The target was an F5/8 type C domain-containing protein from Terriglobia.

Target sequence: MAPAFLLPESTAREGGQGPEFRLDAHTRQPLLLTLGINRILEQESLEVSVWGSCDGKEWRPLVAFPPKSYCGKYHLTLDLARHSDVAMLRAQWTMSRWDQDRPQPLFGFYVYAEELQLHVAGAA

Starting minibinder sequence: SLEEILEGIDIENITEEEIEKVVKEMEKLVKKLKKKKKKSKKEKWLYKLAENTINNYIIFKRNPIAREVLLESLREFAQFYLQLKKELQ

Predicted starting complex, target first:
């Protein structure tokens, strides 16, 4: 599959989900997933997961980034060979508050996907 | 113990034998946490950090080029785990 954003750079104050991303029918290589967080307004945590579906109706979680509270680029691997029934992906996220008296959080972030082999070959 | 293992390794120069030893202890931790009916917020975080590292290890075994992603997850787990153990003492 060509490298693509599962979730383009977005600003969010609550949980949500991204658009459907249809996989190439022959994509079986492990994916490198990148969660880039470039903006955090409050001291909260963001939990981002990647979900899969065979038909766009029933979705299940495939893999999840651990909770994040700091800006940075974070990486996760997804082995699509173990999910041969999956035809499409979708990013989903939740937020949690450390202190209930604080304002709503704000996170600026994106989720990017590429084949693991291609990333390593092109990067140091 | 997992604490002793993590304190005794240098992640930047970690061997595959040391990685396997840590992952085996992480698998035991995950099984223990799965059985708990109630988990604190920090235990839920620890569970997710361990699951991430185990997932990366599985991929690393078949794709050695994933080593740096595995080490990233191992560093994150180790930092959180050791800090949590320090706070509980």
């Amino acid at each position: 599959m060509a490298p693509a954003f599962l979730l383009p750079e977005s600003t969010a104050r609550e949980g949500g989900q991204g658009p459907e991303f249809r996989l190439d029918a022959h994509t079986r290589q492990p994916l490198l997933l990148t969660l880039g967080i470039n903006r955090i307004l409050e001291q909260e945590s963001l939990e981002v997961s990647v979900w899969g579906s065979c038909d766009g109706k029933e979705w299940r979680p495939l893999v999840a980034f651990p909770p994040k509270s700091y800006c940075g680029k974070y990486h996760l691997t997804l082995d699509l060979a173990r999910h041969s029934d999956v035809a499409m992906l979708r990013a989903q996220w939740t937020m949690s508050r450390w202190d209930q008296d604080r304002p709503q959080p704000l996170f600026g972030f994106y989720v990017y996907a590429e084949e693991l082999q291609l990333h390593v070959a092109g990067a140091a | 113990s997992l604490e002793e293992i993590l304190e005794g390794i240098d992640i930047e120069n970690i061997t595959e034998e040391e990685i396997e030893k840590v992952v085996k202890e992480m698998e035991k931790l995950v099984k223990k946490l799965k059985k708990k009916k109630k988990k604190s917020k920090k235990e839920k975080w620890l569970y997710k950090l361990a699951e991430n590292t185990i997932n990366n290890y599985i991929i690393f075994k078949r794709n050695p080029i994933a080593r740096e992603v595995l080490l990233e997850s191992l560093r994150e787990f180790a930092q959180f785990y050791l800090q949590l153990k320090k706070e509980l003492q």

All structures and binding effects were computed rather than measured.

## Step 1

The binder received Leu49→Ala + Asn55→Ser + Asn63→Val. In helix 3, Leu49 had rested on target Pro66 and Asn55 had hydrogen-bonded to the target Thr77 backbone; loop residue Asn63 had grazed target Pro30, Leu116 and Gln117. Compared with the starting design, these swaps produced far tighter predicted binding and were carried forward.

Val63 settled against target Leu116, a plausible hydrophobic match, while Ala49 and Ser55 made only light contact. Binder Asn52 reached target Leu76 and the Ala64 backbone, although some contacts earlier in helix 3 were lost. Smaller side chains may have let the helix reseat, but no swap was tested alone.

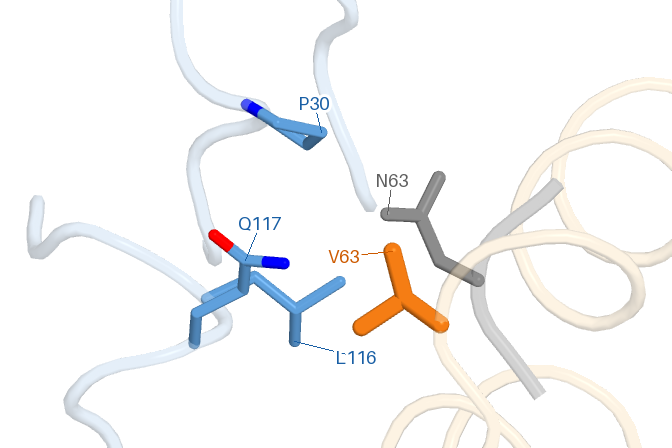
Asn63→Val with target Pro30, Leu116 and Gln117, showing the old side chain in gray, the new in orange and target residues in blue. Each close-up shows one of several predicted models, with close polar atoms joined by dashes; the description keeps to bonds found in a majority of the models.

## Step 2

Trp45→Val + Ala49→Trp altered helix 3 where it had lain against target Pro67 and brushed Pro66. The computed annotation was strongly affinity-reducing.

Val45 still met Pro67 and Trp49 covered both prolines, but binder Lys48, Val63 and Glu76 lost packing. The bulky indole at 49 may have wedged the surfaces apart.

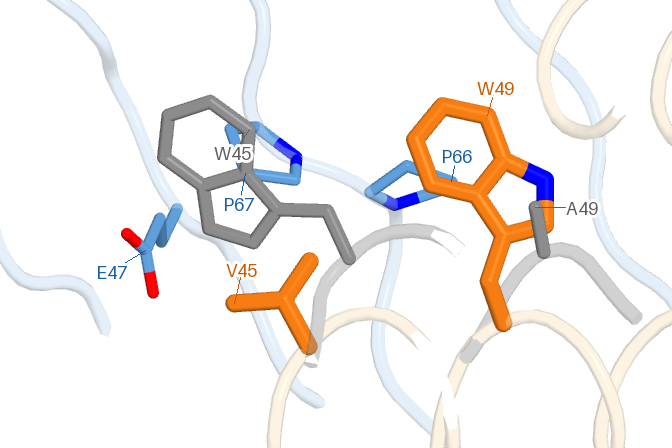
Trp45→Val + Ala49→Trp with target Glu47, Pro66 and Pro67.

## Step 3

Val69→Gln + Glu76→Asn changed helix 4. Val69 had covered target His75, Leu76 and Thr77, while Glu76 had touched target Pro66 and formed a salt bridge with Lys68. In simulations of the complex, the variant was predicted to bind far less favorably than the running best.

The binder adopted a different pose, with Gln69 hydrogen-bonding to the target Asn38 backbone and Asn76 meeting target Phe5, Glu9 and Tyr110. Removing a nonpolar contact and a charge pair together probably undermined the original placement.

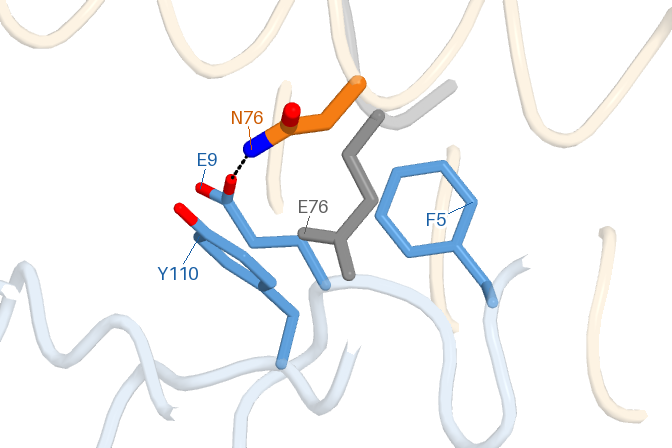
Glu76→Asn with target Phe5, Glu9 and Tyr110, the old binder superimposed on the new pose.

## Step 4

Ala49→Pro + Glu76→Arg replaced a light contact with target Pro66 and the partner of target Lys68. Per the model, the pair probably impaired recognition severely.

No reliable binding arrangement emerged. Proline may have distorted helix 3, and arginine would have faced a like charge.

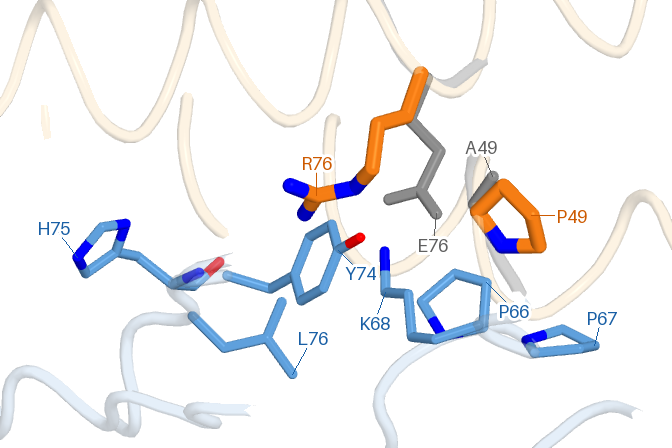
Ala49→Pro + Glu76→Arg, overlaid on the earlier pose, with target Pro66, Pro67, Lys68, Tyr74, His75 and Leu76.

## Step 5

Trp45→Ile + Glu76→Trp exchanged residues that had engaged target Pro67 and Lys68, respectively. With these swaps applied, modelled binding was presumably much reduced.

The binder could not be placed with confidence. Tryptophan cannot supply a salt bridge, which may have mattered, although neither swap was isolated.

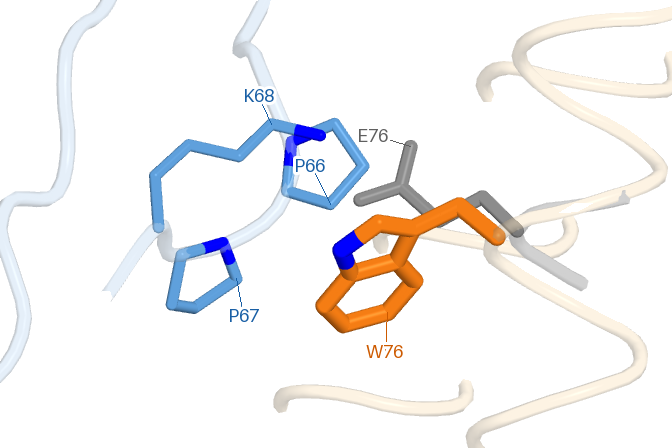
Glu76→Trp with target Pro66, Pro67 and Lys68.

## Step 6

Ile65→Lys + Glu72→Asp modified helix 4. Ile65 had leaned on target Leu116; Glu72 had lain along target Tyr74 and His75, hydrogen-bonding to the histidine's backbone and side chain. Compared with the running best, the swaps produced far looser predicted binding.

Lys65 only skimmed target Gln117, and Asp72 scarcely reached His75. Aspartate was probably too short despite its unchanged charge, and lysine a poor partner for leucine.

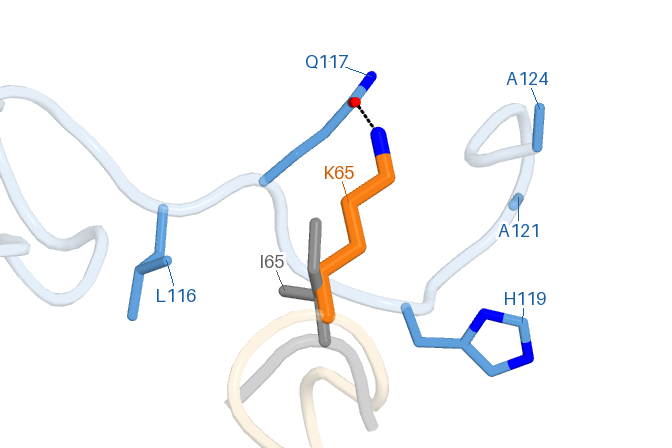
Ile65→Lys with target Leu116, Gln117, His119, Ala121 and Ala124.

## Step 7

Ser55→Glu + Arg62→Leu changed helix 3, where Ser55 had grazed target Thr77 and Arg62 had formed a salt bridge with target Asp79. The predicted annotation was sharply affinity-reducing.

The binder's position became uncertain. Removing a positive charge while adding a negative one may have disfavored the approach to Asp79.

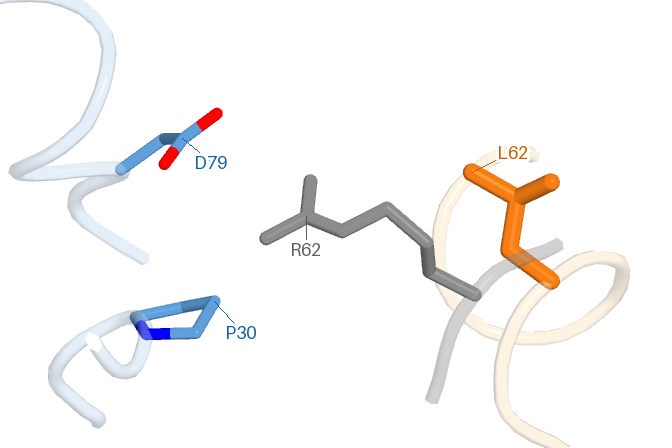
Arg62→Leu with target Pro30 and Asp79.

## Step 8

Lys48→Thr + Ile59→Val shortened helix 3 side chains. Lys48 had contacted target Ala64, and Ile59 target Pro30, Thr77 and Asp79. In simulations, the variant was predicted to bind more favorably than the running best, which it replaced.

Both new residues kept those partners, and binder Val63 gained target Leu118. The compact side chains may have allowed a closer fit, though the contacts explained little.

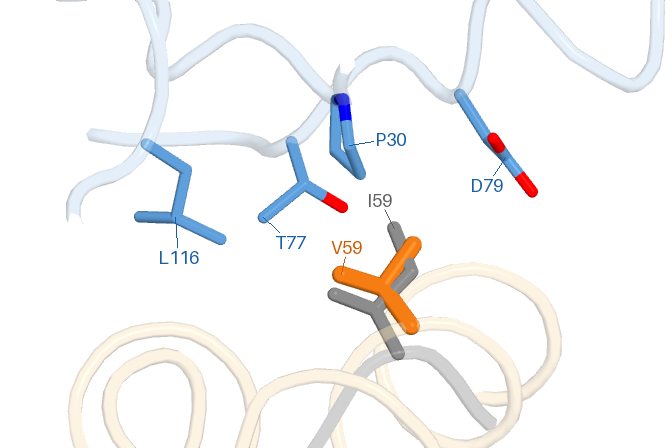
Ile59→Val with target Pro30, Thr77, Asp79 and Leu116.

## Step 9

Next came Asn52→His + Ile65→Val. Asn52 had hydrogen-bonded to the target Ala64 backbone and touched Leu76; Ile65 had met target Leu116 and Gln117. Per the model, recognition was probably greatly impaired.

His52 retained Leu76 without the hydrogen bond, Val65 retained only Leu116, and binder Val63 lost target Leu118. Crowding by the histidine ring, valine's shorter reach, or both could have been responsible.

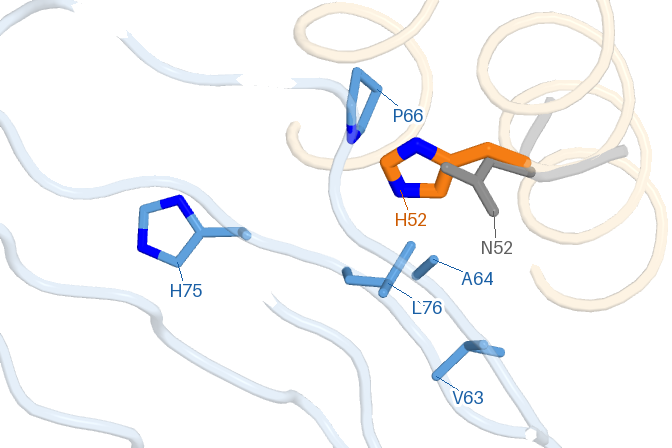
Asn52→His with target Val63, Ala64, Pro66, His75 and Leu76.

## Step 10

Trp45→Asp + Glu76→Asp altered the residue resting on target Pro67 and the one engaging target Pro66 and Lys68. With both applied, predicted binding was roughly maintained, and the running best was unchanged.

Asp76 preserved the salt bridge, suggesting that a shorter acid could serve. Asp45 kept Pro67 but lay near the like-charged target Glu47, a cost perhaps offset by a new salt bridge from binder Lys41 to Glu47.

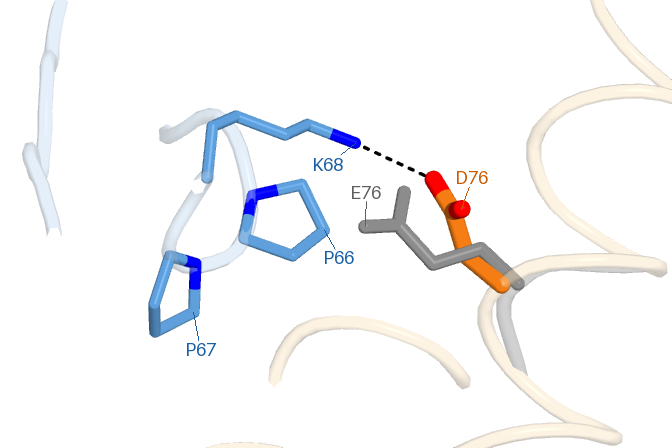
Glu76→Asp with target Pro66, Pro67 and Lys68.

## Step 11

Arg62→Met + Ala66→Leu + Glu72→Phe replaced the polar partners of target Asp79 and His75, along with a helix 4 alanine that had brushed target Thr77 and Leu116. Relative to the running best, this produced much looser computed binding.

No dependable pose was found. The nonpolar replacements could not reproduce the salt bridge or hydrogen bonds, and Leu66 may have added crowding.

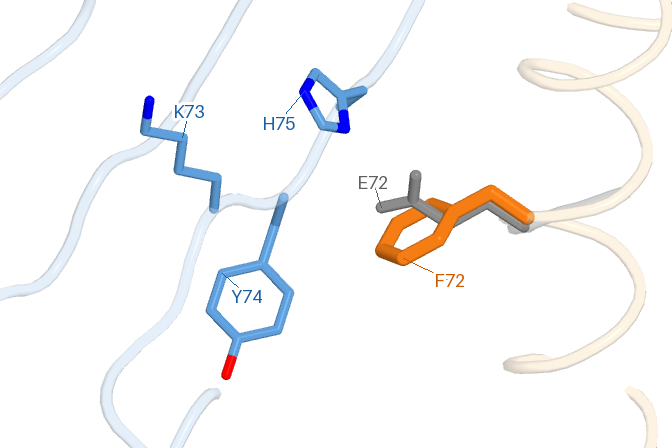
Glu72→Phe, overlaid on the earlier pose, with target Lys73, Tyr74 and His75.

## Step 12

Ala49→Val + Asn56→Ser changed helix 3, where Ala49 had skimmed target Pro66 and Asn56 had hydrogen-bonded to the backbone and side chain of target Thr77. The computed annotation was approximately affinity-neutral, and neither swap was kept.

Val49 sat more fully on Pro66, whereas Ser56 hardly reached Thr77. Either the added packing compensated or those hydrogen bonds contributed little.

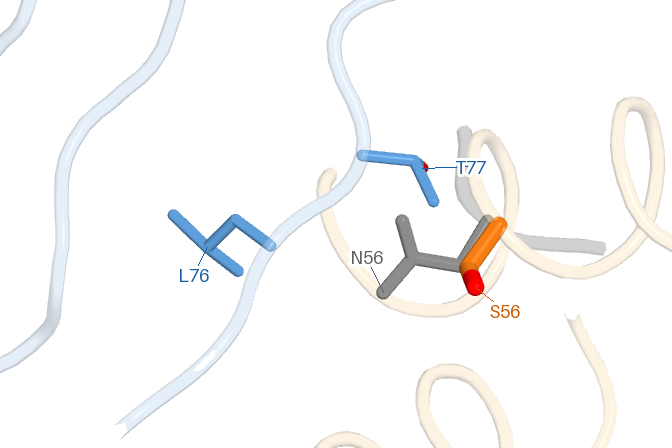
Asn56→Ser with target Leu76 and Thr77.

## Step 13

Trp45→Lys + Glu72→Ser exchanged the ring on target Pro67 and the acid hydrogen-bonded to target His75. In the simulated complex, the variant was predicted to bind much less favorably than the running best.

Lys45 still met Pro67, but Ser72 made no lasting contact. As in step 6, a short residue at 72 gave up the His75 hydrogen bonds, making that the likelier cause.

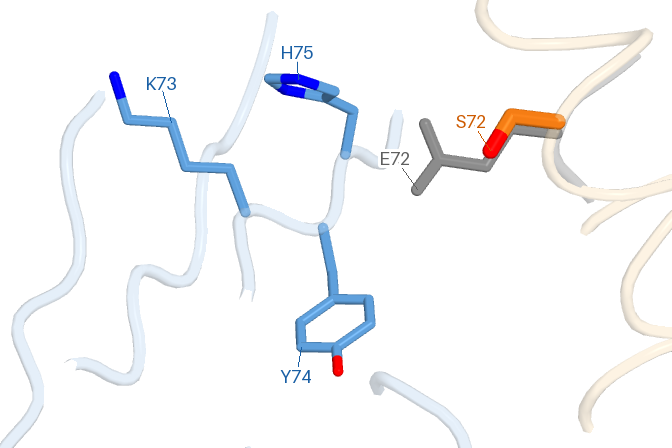
Glu72→Ser with target Lys73, Tyr74 and His75.

## Step 14

Asn52→Val + Arg62→Lys replaced the residue spanning target Ala64 and Leu76 and the partner of target Asp79. Per the model, the pair probably left recognition intact; it was not retained.

Lys62 preserved the salt bridge. Val52 kept Leu76 but lost the Ala64 hydrogen bond, while binder Trp45 gained one to the target Pro67 backbone. The Ala64 bond thus seemed dispensable, and its loss alone was unlikely to explain step 9.

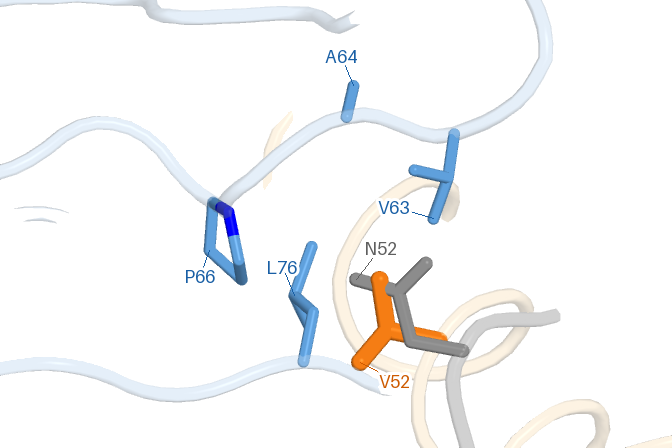
Asn52→Val with target Val63, Ala64, Pro66 and Leu76.

## Step 15

Asn56→Ala + Phe80→Tyr altered the amide bonded to target Thr77 and a helix 4 ring lying on target Pro66. With these applied, modelled binding was presumably maintained, and the running best stood.

Tyr80 stayed on Pro66, and Ala56 only grazed Thr77. Together with step 12, this suggested that the Asn56 hydrogen bonds were not essential.

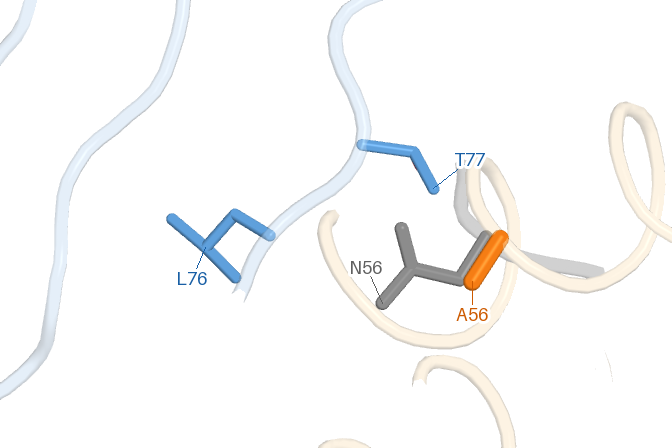
Asn56→Ala with target Leu76 and Thr77.

## Step 16

Trp45→Asp + Ile58→Glu placed acids in helix 3, where Trp45 had rested on target Pro67 and Ile58 had brushed target Arg82. Compared with the running best, the swaps produced tighter predicted binding and were carried forward.

Asp45 again touched Pro67 near target Glu47, which paired with binder Lys41. Glu58 formed no salt bridge but may have been loosely attracted to Arg82. Since Asp45 had also appeared in the neutral step 10, the gain could have reflected either Glu58 or the retention of Glu76.

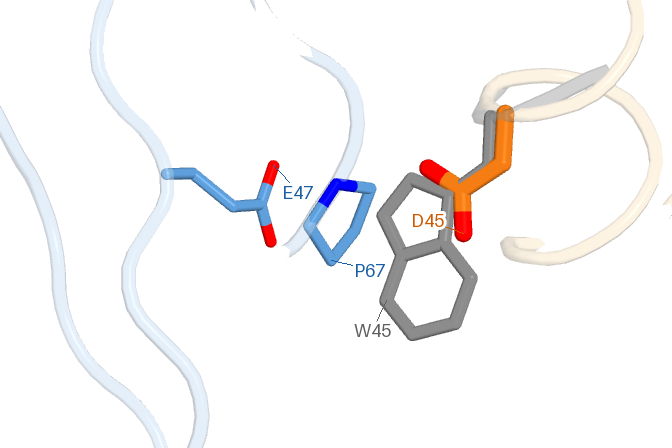
Trp45→Asp with target Glu47 and Pro67.

## Step 17

Ser55→Asn + Pro64→Glu changed a serine that had skimmed target Thr77 and the proline opening helix 4, which had made no persistent contact. The predicted annotation was strongly affinity-reducing.

Asn55 hydrogen-bonded to Thr77, and the Glu64 backbone to target Gln117 and His119. Packing shifted, however: despite gains elsewhere, binder Val59 lost target Asp79, and binder Val69 lost target Leu76 and Thr77. The new bonds may have come at the expense of the central fit.

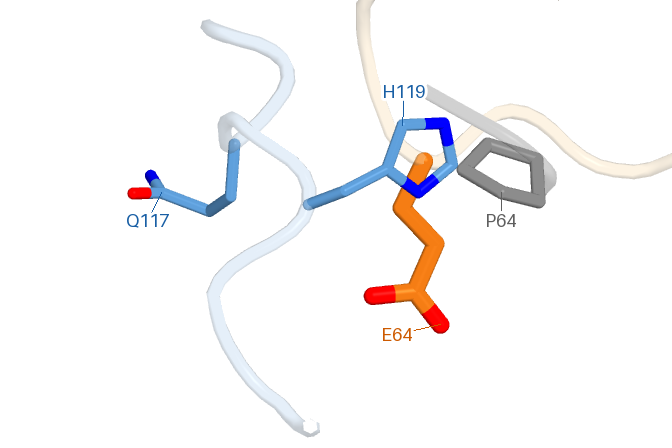
Pro64→Glu with target Gln117 and His119, the old binder superimposed on the new pose.

## Step 18

Ile65→Val + Glu72→Arg replaced the helix 4 partners of target Leu116 and His75. In simulations, the variant's computed binding was far less favorable than that of the running best.

Val65 scarcely reached Leu116, and Arg72 hydrogen-bonded to the His75 side chain but not its backbone. Arginine cannot accept hydrogen bonds as a carboxylate does, and thinner packing at 65 may also have contributed.

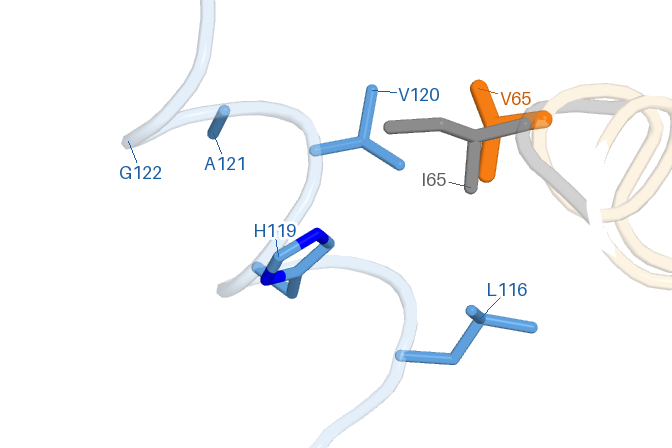
Ile65→Val with target Leu116, His119, Val120, Ala121 and Gly122.

## Step 19

Asn56→Ala + Pro64→Glu exchanged the amide bonded to target Thr77 and the proline that had no stable partner. Per the model, recognition was probably severely impaired.

The complex could not be modelled confidently. Ala56 had been tolerated in step 15, whereas both Glu64 variants fared poorly, suggesting that Pro64 helped shape the start of helix 4.

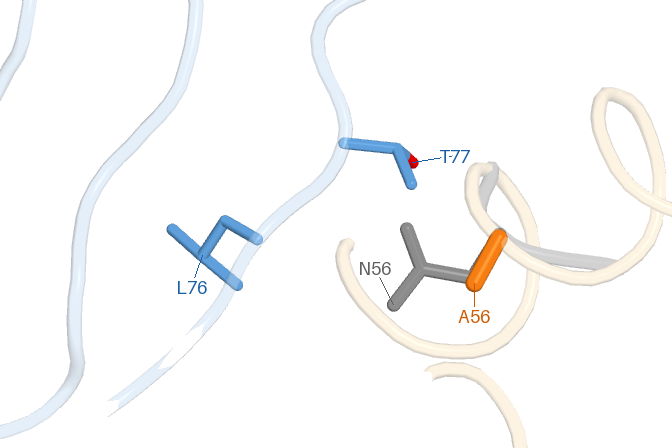
Asn56→Ala with target Leu76 and Thr77.

## Final design and target preferences

The best design came from step 16 and carried Trp45→Asp + Lys48→Thr + Leu49→Ala + Asn55→Ser + Ile58→Glu + Ile59→Val + Asn63→Val. Its interface was confidently modelled, and its predicted binding far surpassed that of the starting design.

Final sequence: SLEEILEGIDIENITEEEIEKVVKEMEKLVKKLKKKKKKSKKEKDLYTAAENTISNYEVFKRVPIAREVLLESLREFAQFYLQLKKELQ

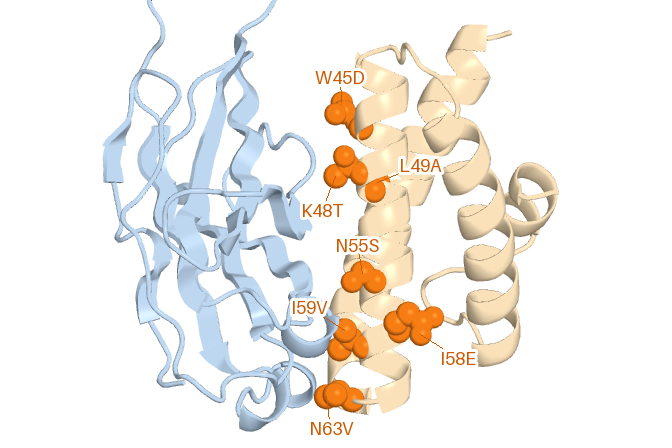
The final complex, with the target in pale blue, the binder in pale orange and side chains that differ from the start as orange spheres.

The predictions favored a binder whose helices 3 and 4 fitted closely over the target's His75–Thr77 strand, flanked by charge pairs. Because swaps always came in groups, individual preferences remained inferences. At the strand, they favored glutamate at binder position 72 to hydrogen-bond to His75, and compact nonpolar residues at 59 and 69. On the flanks, they favored an acid at 76 for target Lys68 and arginine or lysine at 62 for target Asp79. Binder Val63 and Ile65 suited target Leu116, with Pro64 kept between them.

Small residues at binder positions 48, 49 and 55 and acids at 45 and 58 accompanied the predicted gains, while 52 accepted asparagine or valine and 56 tolerated shortening. The predictions disfavored designs with tryptophan or proline at 49, histidine at 52, glutamate at 64, valine or lysine at 65, any tested replacement of Glu72, or loss of the complementary charge at 62 or 76.